Biochemist: The target is DNA polymerase III subunit epsilon from Fokinia, possibly a single domain of it: MREIVLDVETSGLNPENGDKIIEIACIEVLDRKTIGQSFHTYVNPNVTISEEAFRIHGISAEFLKQYKEFSKIADEFLAFIEDSVLVIHNAKFDIKFLNHELGQMPNKVQLSYDRVIDTLQIARAKYPGAQNSLDALCKRFSISLDEREKHGALIDVTLLARVFMNMMAPTQNEIFLTRTVRPETSIDAYNVTEIALSEEEKQKHIALIEKLNLNLWQIK

The starting design is a 68-residue minibinder: SKEEARRIYNQAVPAYKYFKGLYVLAIRQYYFDGNLSEENRETLAELIEFYRPVLRRLQPRIDYYKNQ

Co-folded model of the target and the binder:
Amino acid sequence: MREIVLDVETSGLNPENGDKIIEIACIEVLDRKTIGQSFHTYVNPNVTISEEAFRIHGISAEFLKQYKEFSKIADEFLAFIEDSVLVIHNAKFDIKFLNHELGQMPNKVQLSYDRVIDTLQIARAKYPGAQNSLDALCKRFSISLDEREKHGALIDVTLLARVFMNMMAPTQNEIFLTRTVRPETSIDAYNVTEIALSEEEKQKHIALIEKLNLNLWQIK
Amino acid sequence: SKEEARRIYNQAVPAYKYFKGLYVLAIRQYYFDGNLSEENRETLAELIEFYRPVLRRLQPRIDYYKNQ
Repeated sequence: MREIVLDVETSGLNPENGDKIIEIACIEVLDRKTIGQSFHTYVNPNVTISEEAFRIHGISAEFLKQYKEFSKIADEFLAFIEDSVLVIHNAKFDIKFLNHELGQMPNKVQLSYDRVIDTLQIARAKYPGAQNSLDALCKRFSISLDEREKHGALIDVTLLARVFMNMMAPTQNEIFLTRTVRPETSIDAYNVTEIALSEEEKQKHIALIEKLNLNLWQIK
Repeated sequence: SKEEARRIYNQAVPAYKYFKGLYVLAIRQYYFDGNLSEENRETLAELIEFYRPVLRRLQPRIDYYKNQ
């Protein structure tokens, strides 16, 4: 069974007011025990970002201008999710934005709510009277929240996938990760470390990489 | 100058993408790899904490110099 954990970040709270998606993240969950491929992109909304939205996600309009608009990534997104069940925390928000953006496209594809598992609704049924935000559920399941600062959609879907597996398969102790392709780097690693890192940071980074005995971390 | 700002911007964007890729990899392995040694788990946690401030430092640089 293929399920897609999904989260979006937006430029504001209401797509009818011109607010737009600025980030989409998806993680594939297979048989509620294996983490598959992911889809992640920022989206150029071509609108201003409210102070409230910026406070939540920390993403500027200028940063987003380097990315494609929703219409340019929609086909890749739809190809990734296919006809799979979508797993979303407080799903009405995300589906409202997704369907608004999709509805502006020529094919007018719409995501049916019938294919959606709303993890907030599940949590409210399992833990009545409790706080059931993603952060609260992470605390309940002892999932690390290494910081209190804003999380992007990719981190949020990672946390939500873990929460979802804990709620739906609580006796499952093993989570399998499919082999991931090493991140594409057309970039000279020496040049970017020289630009971005102090000498102390470069030495610390090298030491951490050398200490880490995992194939995907063998950086030349 | 506008030329210098464009150069800094053109350097900061690839750096952000590179370290974001490593940050995402570290997070995926930390949270989902069930076969991590304790030593590898601790090292991944340190990498996550290493990349976070690097990415935060790069984001304002992109924002500032794109508009110059």

Where does it sit?

Structural biologist: Its two helices meet the target's C-terminal stretch, roughly Ala189 to Trp217, and a second patch around Thr158. Every structure and verdict here is a prediction, untested by experiment.

Biochemist: What do the binder changes Y16E and L47I do in round one?

Structural biologist: Tyr16 has no steady partner, while Leu47 rests against the target's Leu208, Ile209 and Trp217. The pair is predicted to be severely damaging, leaving no reliable pose. Isoleucine branches nearer the backbone and may fit that hydrophobic patch poorly, but the new charge could also be responsible.

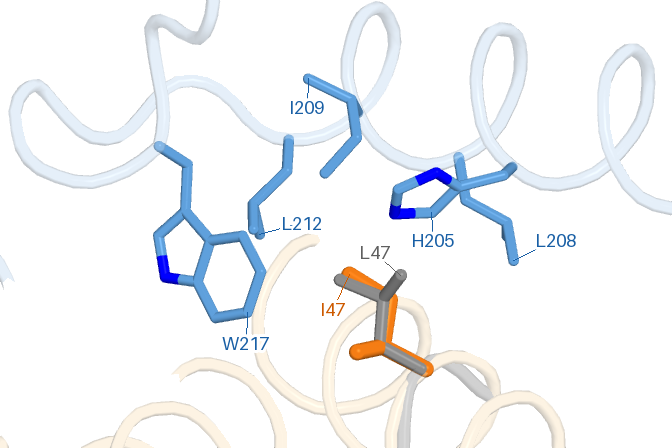
L47I near the target's Leu208, Ile209 and Trp217, with the old side chain gray, the new one orange and target residues blue. These views use one predicted model apiece and draw its polar contacts as dashes; only those that persist from model to model count as bonds in the text.

Biochemist: What about A26M with R28Y?

Structural biologist: Ala26 touches the target's Trp217, and Arg28 hydrogen-bonds to its Gly36 backbone. Predicted affinity decreases sharply, and the binder cannot be placed confidently. Methionine may crowd the tryptophan, or arginine's hydrogen bond may be missed.

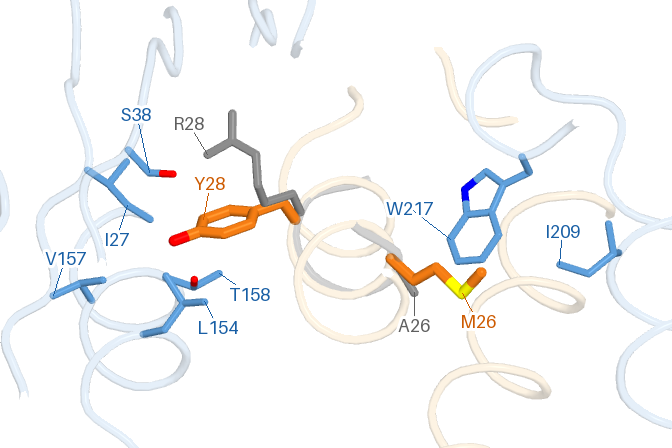
A26M and R28Y near the target's Ile27, Thr158 and Trp217.

Biochemist: And A12D alone?

Structural biologist: Ala12 makes no lasting target contact. The change is predicted to be tolerated, though not a gain. Aspartate also stays clear, probably explaining why its charge matters little, although binder Phe19 loses the target's Ala196.

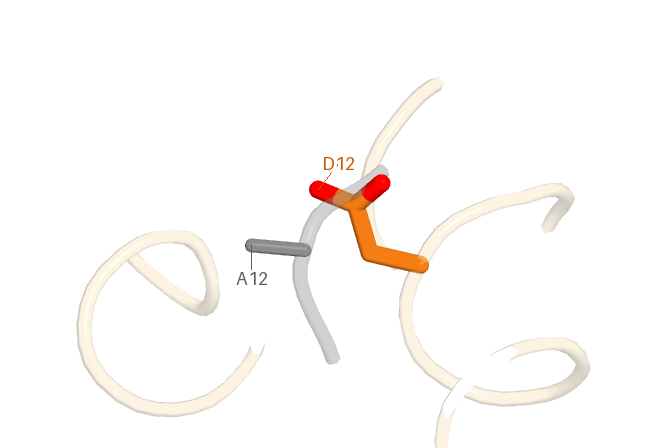
A12D, with no target residue close enough to draw.

Biochemist: Round four is R52Y.

Structural biologist: Arg52 only grazes the target's Asp146. Replacing it is expected to hurt. The binder moves, putting Tyr52 against the target's Met1 and Arg32, and its Lys20 close to the like-charged target Arg115. That repulsion may offset the added packing.

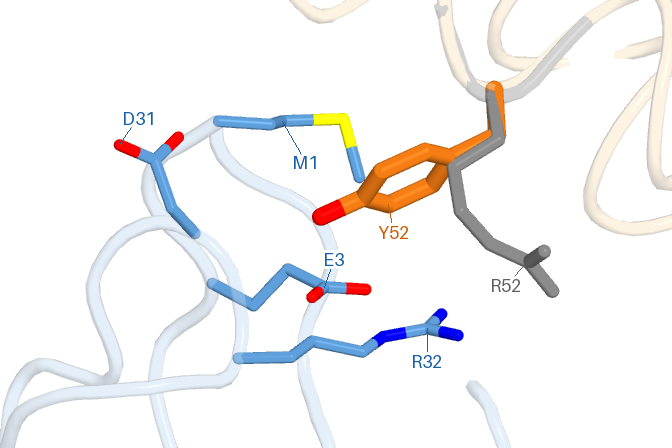
R52Y near the target's Met1, Glu3 and Arg32.

Biochemist: What does F19Y do?

Structural biologist: Phe19 lies across the target's Thr193, Ala196 and Leu197. Predicted affinity is essentially unchanged, so the starting design remains the running best. Tyrosine gives up Thr193 but keeps the other two, suggesting that the ring does the work and the hydroxyl adds little.

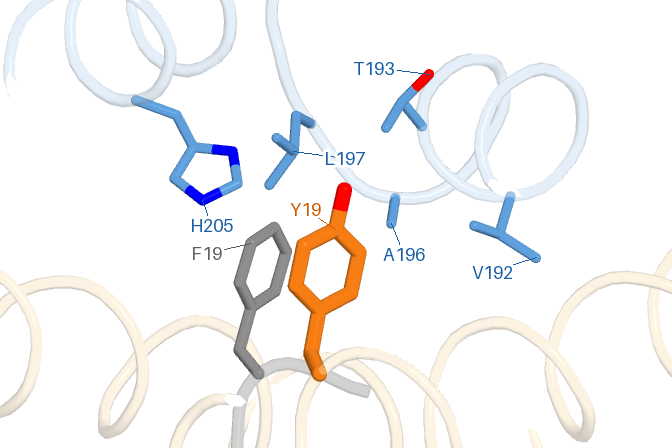
F19Y beside the target's Thr193, Ala196 and Leu197.

Biochemist: How do I27V and Y51N fare?

Structural biologist: Ile27 contacts the target's Ile155 and Thr158; Tyr51 hydrogen-bonds to its His205 and leans on that ring and Trp217. The combination is predicted to weaken binding. In a shifted pose, Val27 reaches only Thr158 and Asn51 has no steady partner. Binder Tyr18 and Phe19 pick up His205, apparently without making up for the shorter side chains.

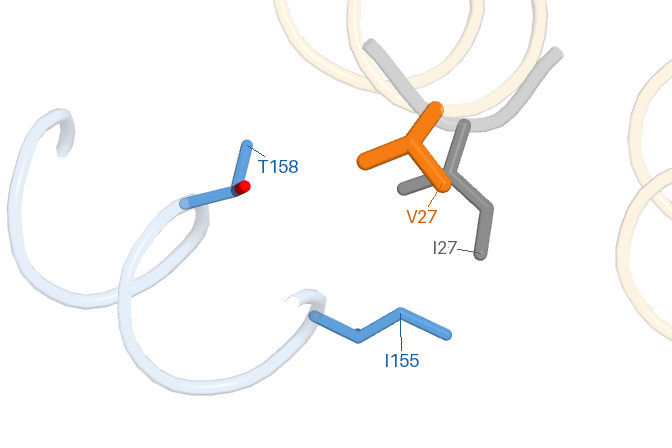
I27V beside the target's Ile155 and Thr158.

Biochemist: Next come V13R and V54R.

Structural biologist: Val13 has no regular target contact, whereas Val54 meets the target's Leu197. These are expected to hurt badly, and no dependable pose emerges. A long, charged residue in a hydrophobic contact is a plausible cause, though position 54 is not tested alone.

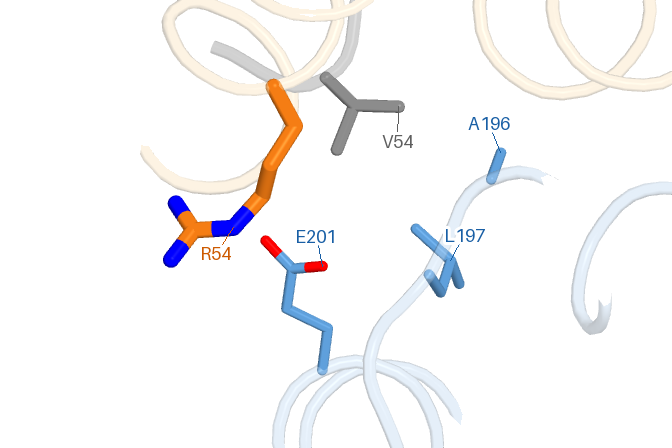
V54R near the target's Ala196, Leu197 and Glu201.

Biochemist: What about P14G with F19W?

Structural biologist: Pro14 brushes the target's Ile187 and Val192, and Phe19 covers its Thr193, Ala196 and Leu197. The pair is predicted to be tolerated, without displacing the running best. Trp19 keeps those partners, adds His205 and hydrogen-bonds to the Val192 backbone. Gly14 just skims Val192, and binder Tyr18 loses the target's Ala189. There seems to be room for a larger ring, though glycine's flexibility could mask a benefit.

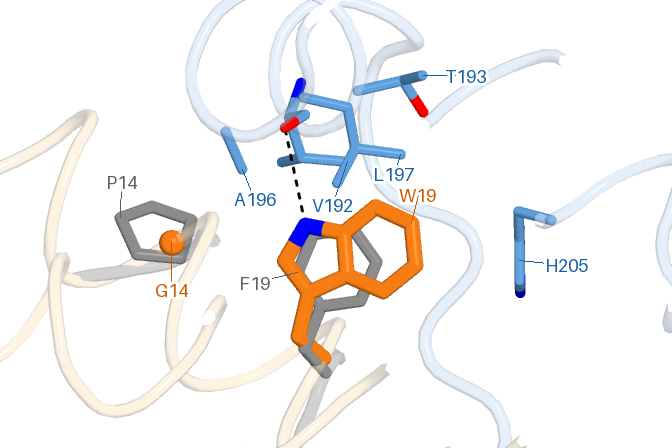
F19W and P14G, with the target's Val192, Thr193, Leu197 and His205.

Biochemist: Round nine pairs N40Q with E42K.

Structural biologist: Asn40 touches the target's Leu212 and hydrogen-bonds to its Asn213 backbone; Glu42 has no steady partner. Predicted affinity increases, and both changes enter the running best. Gln40 now both packs against Leu212 and bonds to its backbone, while Lys42 stays free. The longer amide may suit this helix end, but I cannot credit either change separately.

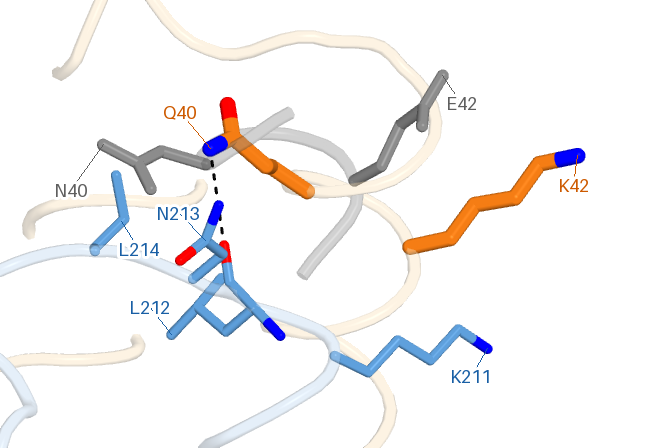
N40Q and E42K near the target's Lys211, Leu212 and Asn213.

Biochemist: And L36V with Y51I on that background?

Structural biologist: Leu36, in the binder's loop, meets the target's Leu214, and Tyr51 engages its His205 and Trp217. Together they are predicted to be very damaging, with no trustworthy pose. Isoleucine lacks tyrosine's ring and hydroxyl, and valine has less reach than leucine; either loss could matter.

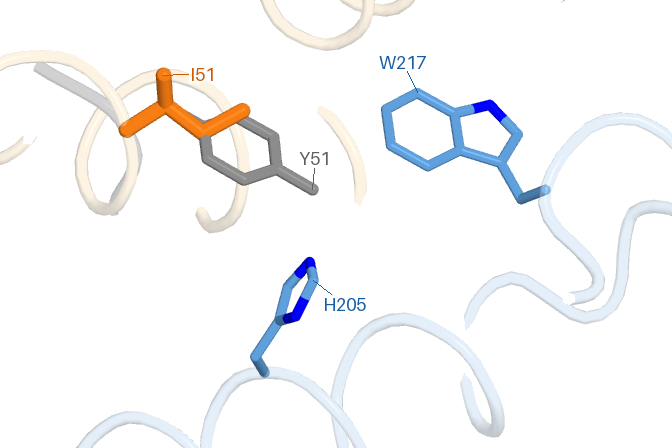
Y51I near the target's His205 and Trp217.

Biochemist: What happens with R28Q and Y30K?

Structural biologist: Arg28 bonds to the target's Gly36 backbone and touches Leu177; Tyr30 packs and hydrogen-bonds with its Ser144. Predicted affinity decreases. The binder repositions: Lys30 forms a salt bridge with the target's Glu174, but Gln28 makes only glancing contacts, and binder Tyr31 leaves the target's Thr158, Leu159 and Arg162. The bridge seemingly cannot repay those losses.

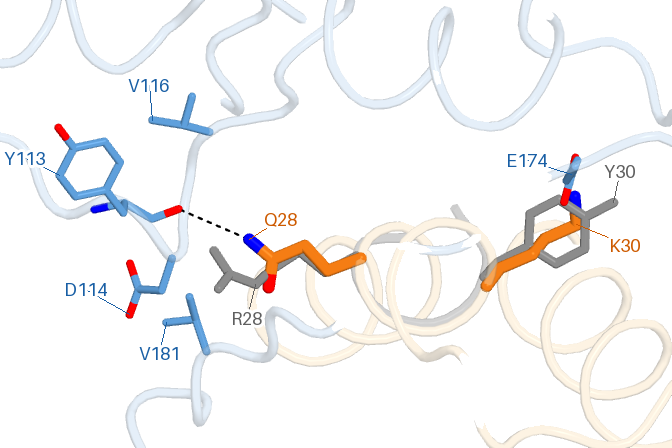
R28Q and Y30K, with the target's Tyr113, Val116, Glu174 and Val181.

Biochemist: Then Y18Q and L36G?

Structural biologist: Tyr18 covers the target's Ala189 and Val192 and hydrogen-bonds to Arg182, while Leu36 rests on its Leu214. This is expected to hurt. Neither replacement holds a target contact, the pose moves, and binder Ala15 slips off the target's Val192. Removing nonpolar bulk at two separate places probably loosens the fit.

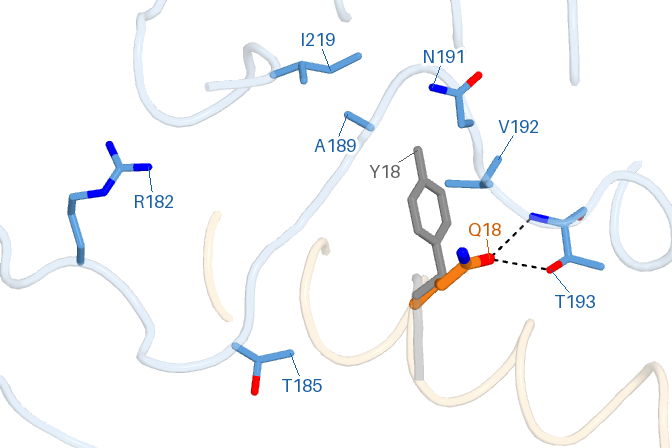
Y18Q near the target's Arg182, Ala189 and Val192.

Biochemist: What about P14A by itself?

Structural biologist: Pro14 scarcely reaches the target's Val192. This change is predicted to be advantageous and joins the running best. Ala14 only brushes the target's Ile187 and Val192, and elsewhere binder Lys20 gains a hydrogen bond to the target's Tyr42. I suspect the backbone: proline disrupts helical hydrogen bonding, whereas alanine favors a helix. Glycine is a poor helix former, which fits the earlier neutral pair.

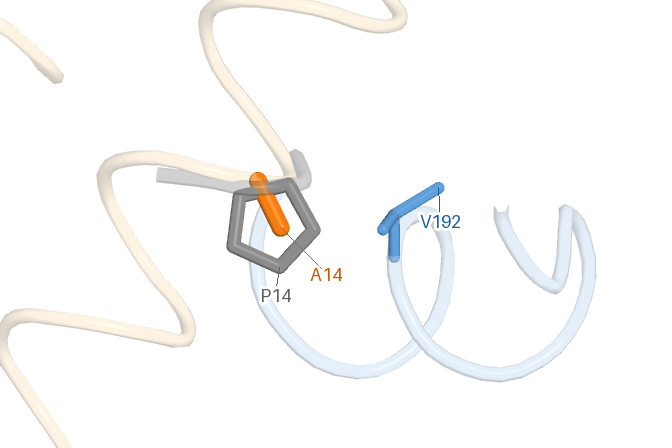
P14A beside the target's Val192.

Biochemist: Round fourteen combines F32L and R52Q.

Structural biologist: Phe32 sits among target residues including Ile27, Ile35, Thr158 and Ile175. Arg52 forms a salt bridge with the target's Asp146 and touches Glu149. The changes are predicted to weaken binding. After a shift in pose, Leu32 contacts only the target's Gln121, and Gln52 hardly reaches its Met1. Losing the ring's broad packing may be the main cost.

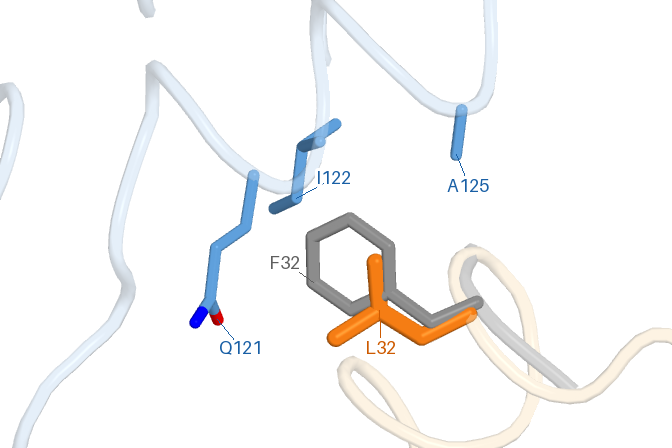
F32L near the target's Gln121, Ile122 and Ala125.

Biochemist: And R52Q with R41Y?

Structural biologist: Arg41 has no steady partner, and Arg52 again starts on the target's Asp146 and Glu149. This pair is predicted to strengthen binding, so both are carried into the running best. Gln52 packs against the target's Asp83 and hydrogen-bonds to its backbone, and binder Leu36 picks up the target's Leu214. Tyr41 makes no steady target contact. The amide may suit this new location, but R52Q's different outcomes with different partners leave the credit unresolved.

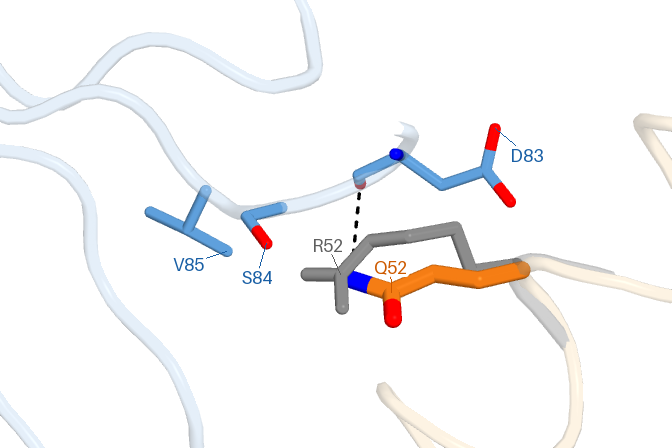
R52Q beside the target's Asp83, Ser84 and Val85.

Biochemist: How about Q40K with L44Y?

Structural biologist: Gln40 bonds to the target's Leu212 backbone, and Leu44 nestles against its Leu212 and Trp217. Predicted affinity decreases steeply. Both replacements keep the packing partners, but the backbone bond disappears, as does the hydrogen bond from binder Gln29 to the target's Trp217. Tyrosine may be too bulky here, or lysine a poor substitute for the amide.

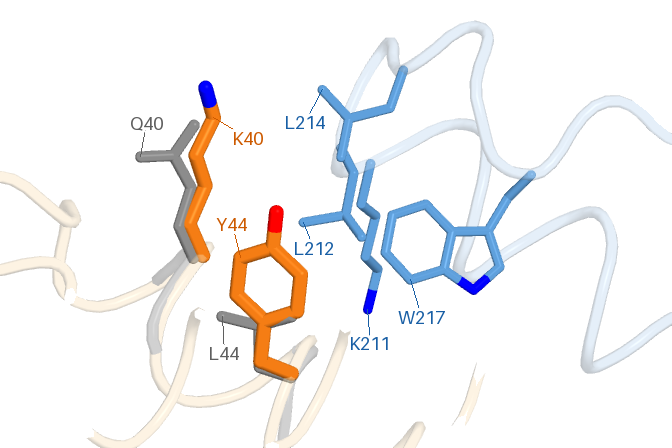
L44Y and Q40K near the target's Lys211, Leu212 and Trp217.

Biochemist: What do F19E and V24G do?

Structural biologist: Phe19 spans the target's Thr193, Ala196 and Leu197, and Val24 touches its Asp114. The pair is predicted to be damaging. Glu19 retains only Ala196, and Gly24 has no steady partner. A carboxylate probably suits this largely nonpolar surface less than the aromatic rings do, though glycine may also loosen the helix.

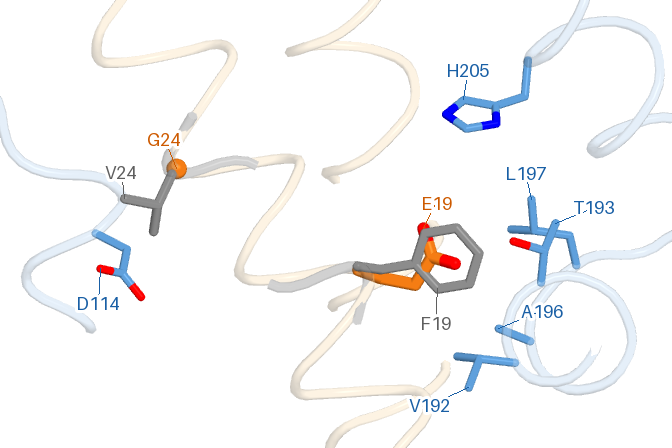
F19E and V24G, with the target's Asp114, Thr193, Ala196 and Leu197.

Biochemist: And A45E?

Structural biologist: Ala45 lies against the target's Met1. The change is expected to hurt greatly. Glu45 ends up near the target's Asp146 instead, so lost packing and repulsion between negative charges are likely contributors.

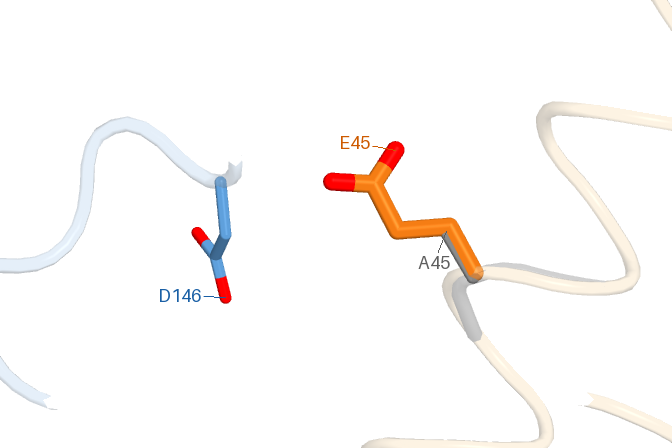
A45E near the target's Asp146.

Biochemist: Which design comes out best overall?

Structural biologist: The one from round fifteen, carrying P14A, N40Q, R41Y, E42K and R52Q. Its interface is modelled confidently, and it is predicted to bind far better than the start: SKEEARRIYNQAVAAYKYFKGLYVLAIRQYYFDGNLSEEQYKTLAELIEFYQPVLRRLQPRIDYYKNQ

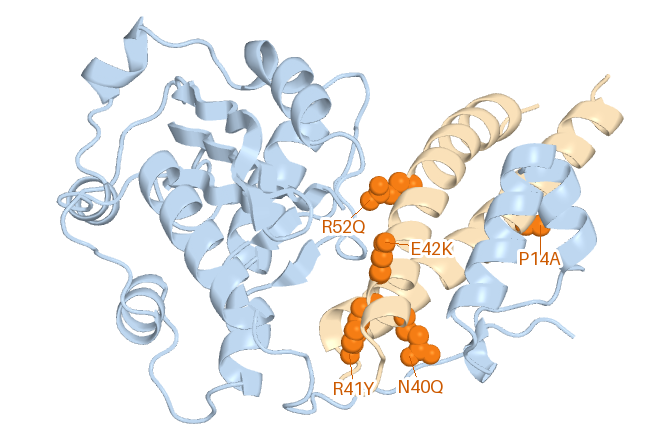
The final complex, with the target pale blue, the binder pale orange and side chains that differ from the start as orange spheres.

Biochemist: So what does this target want from a binder?

Structural biologist: The predictions favor hydrophobic coverage of its C-terminal helices. Binder Tyr18 covers the target's Ala189 and Val192, and an aromatic ring at 19 covers its Ala196 and Leu197. Binder leucines 25, 44 and 47 gather around the target's Trp217, with Tyr51 bonding to its His205 and Val54 against its Leu197. Much of this evidence comes from paired changes, so individual requirements remain tentative.

Around that core, they favor helix-forming alanine at 14, alanine at 45 and, in the combinations tried, glutamines at 40 and 52 bonding to the target's backbone. Contacts outside the C-terminal region vary between poses and deserve less trust. The predictions argue against shrinking the large hydrophobic residues, adding bulk beside the target's Trp217, and putting charge on nonpolar contacts or next to a like charge.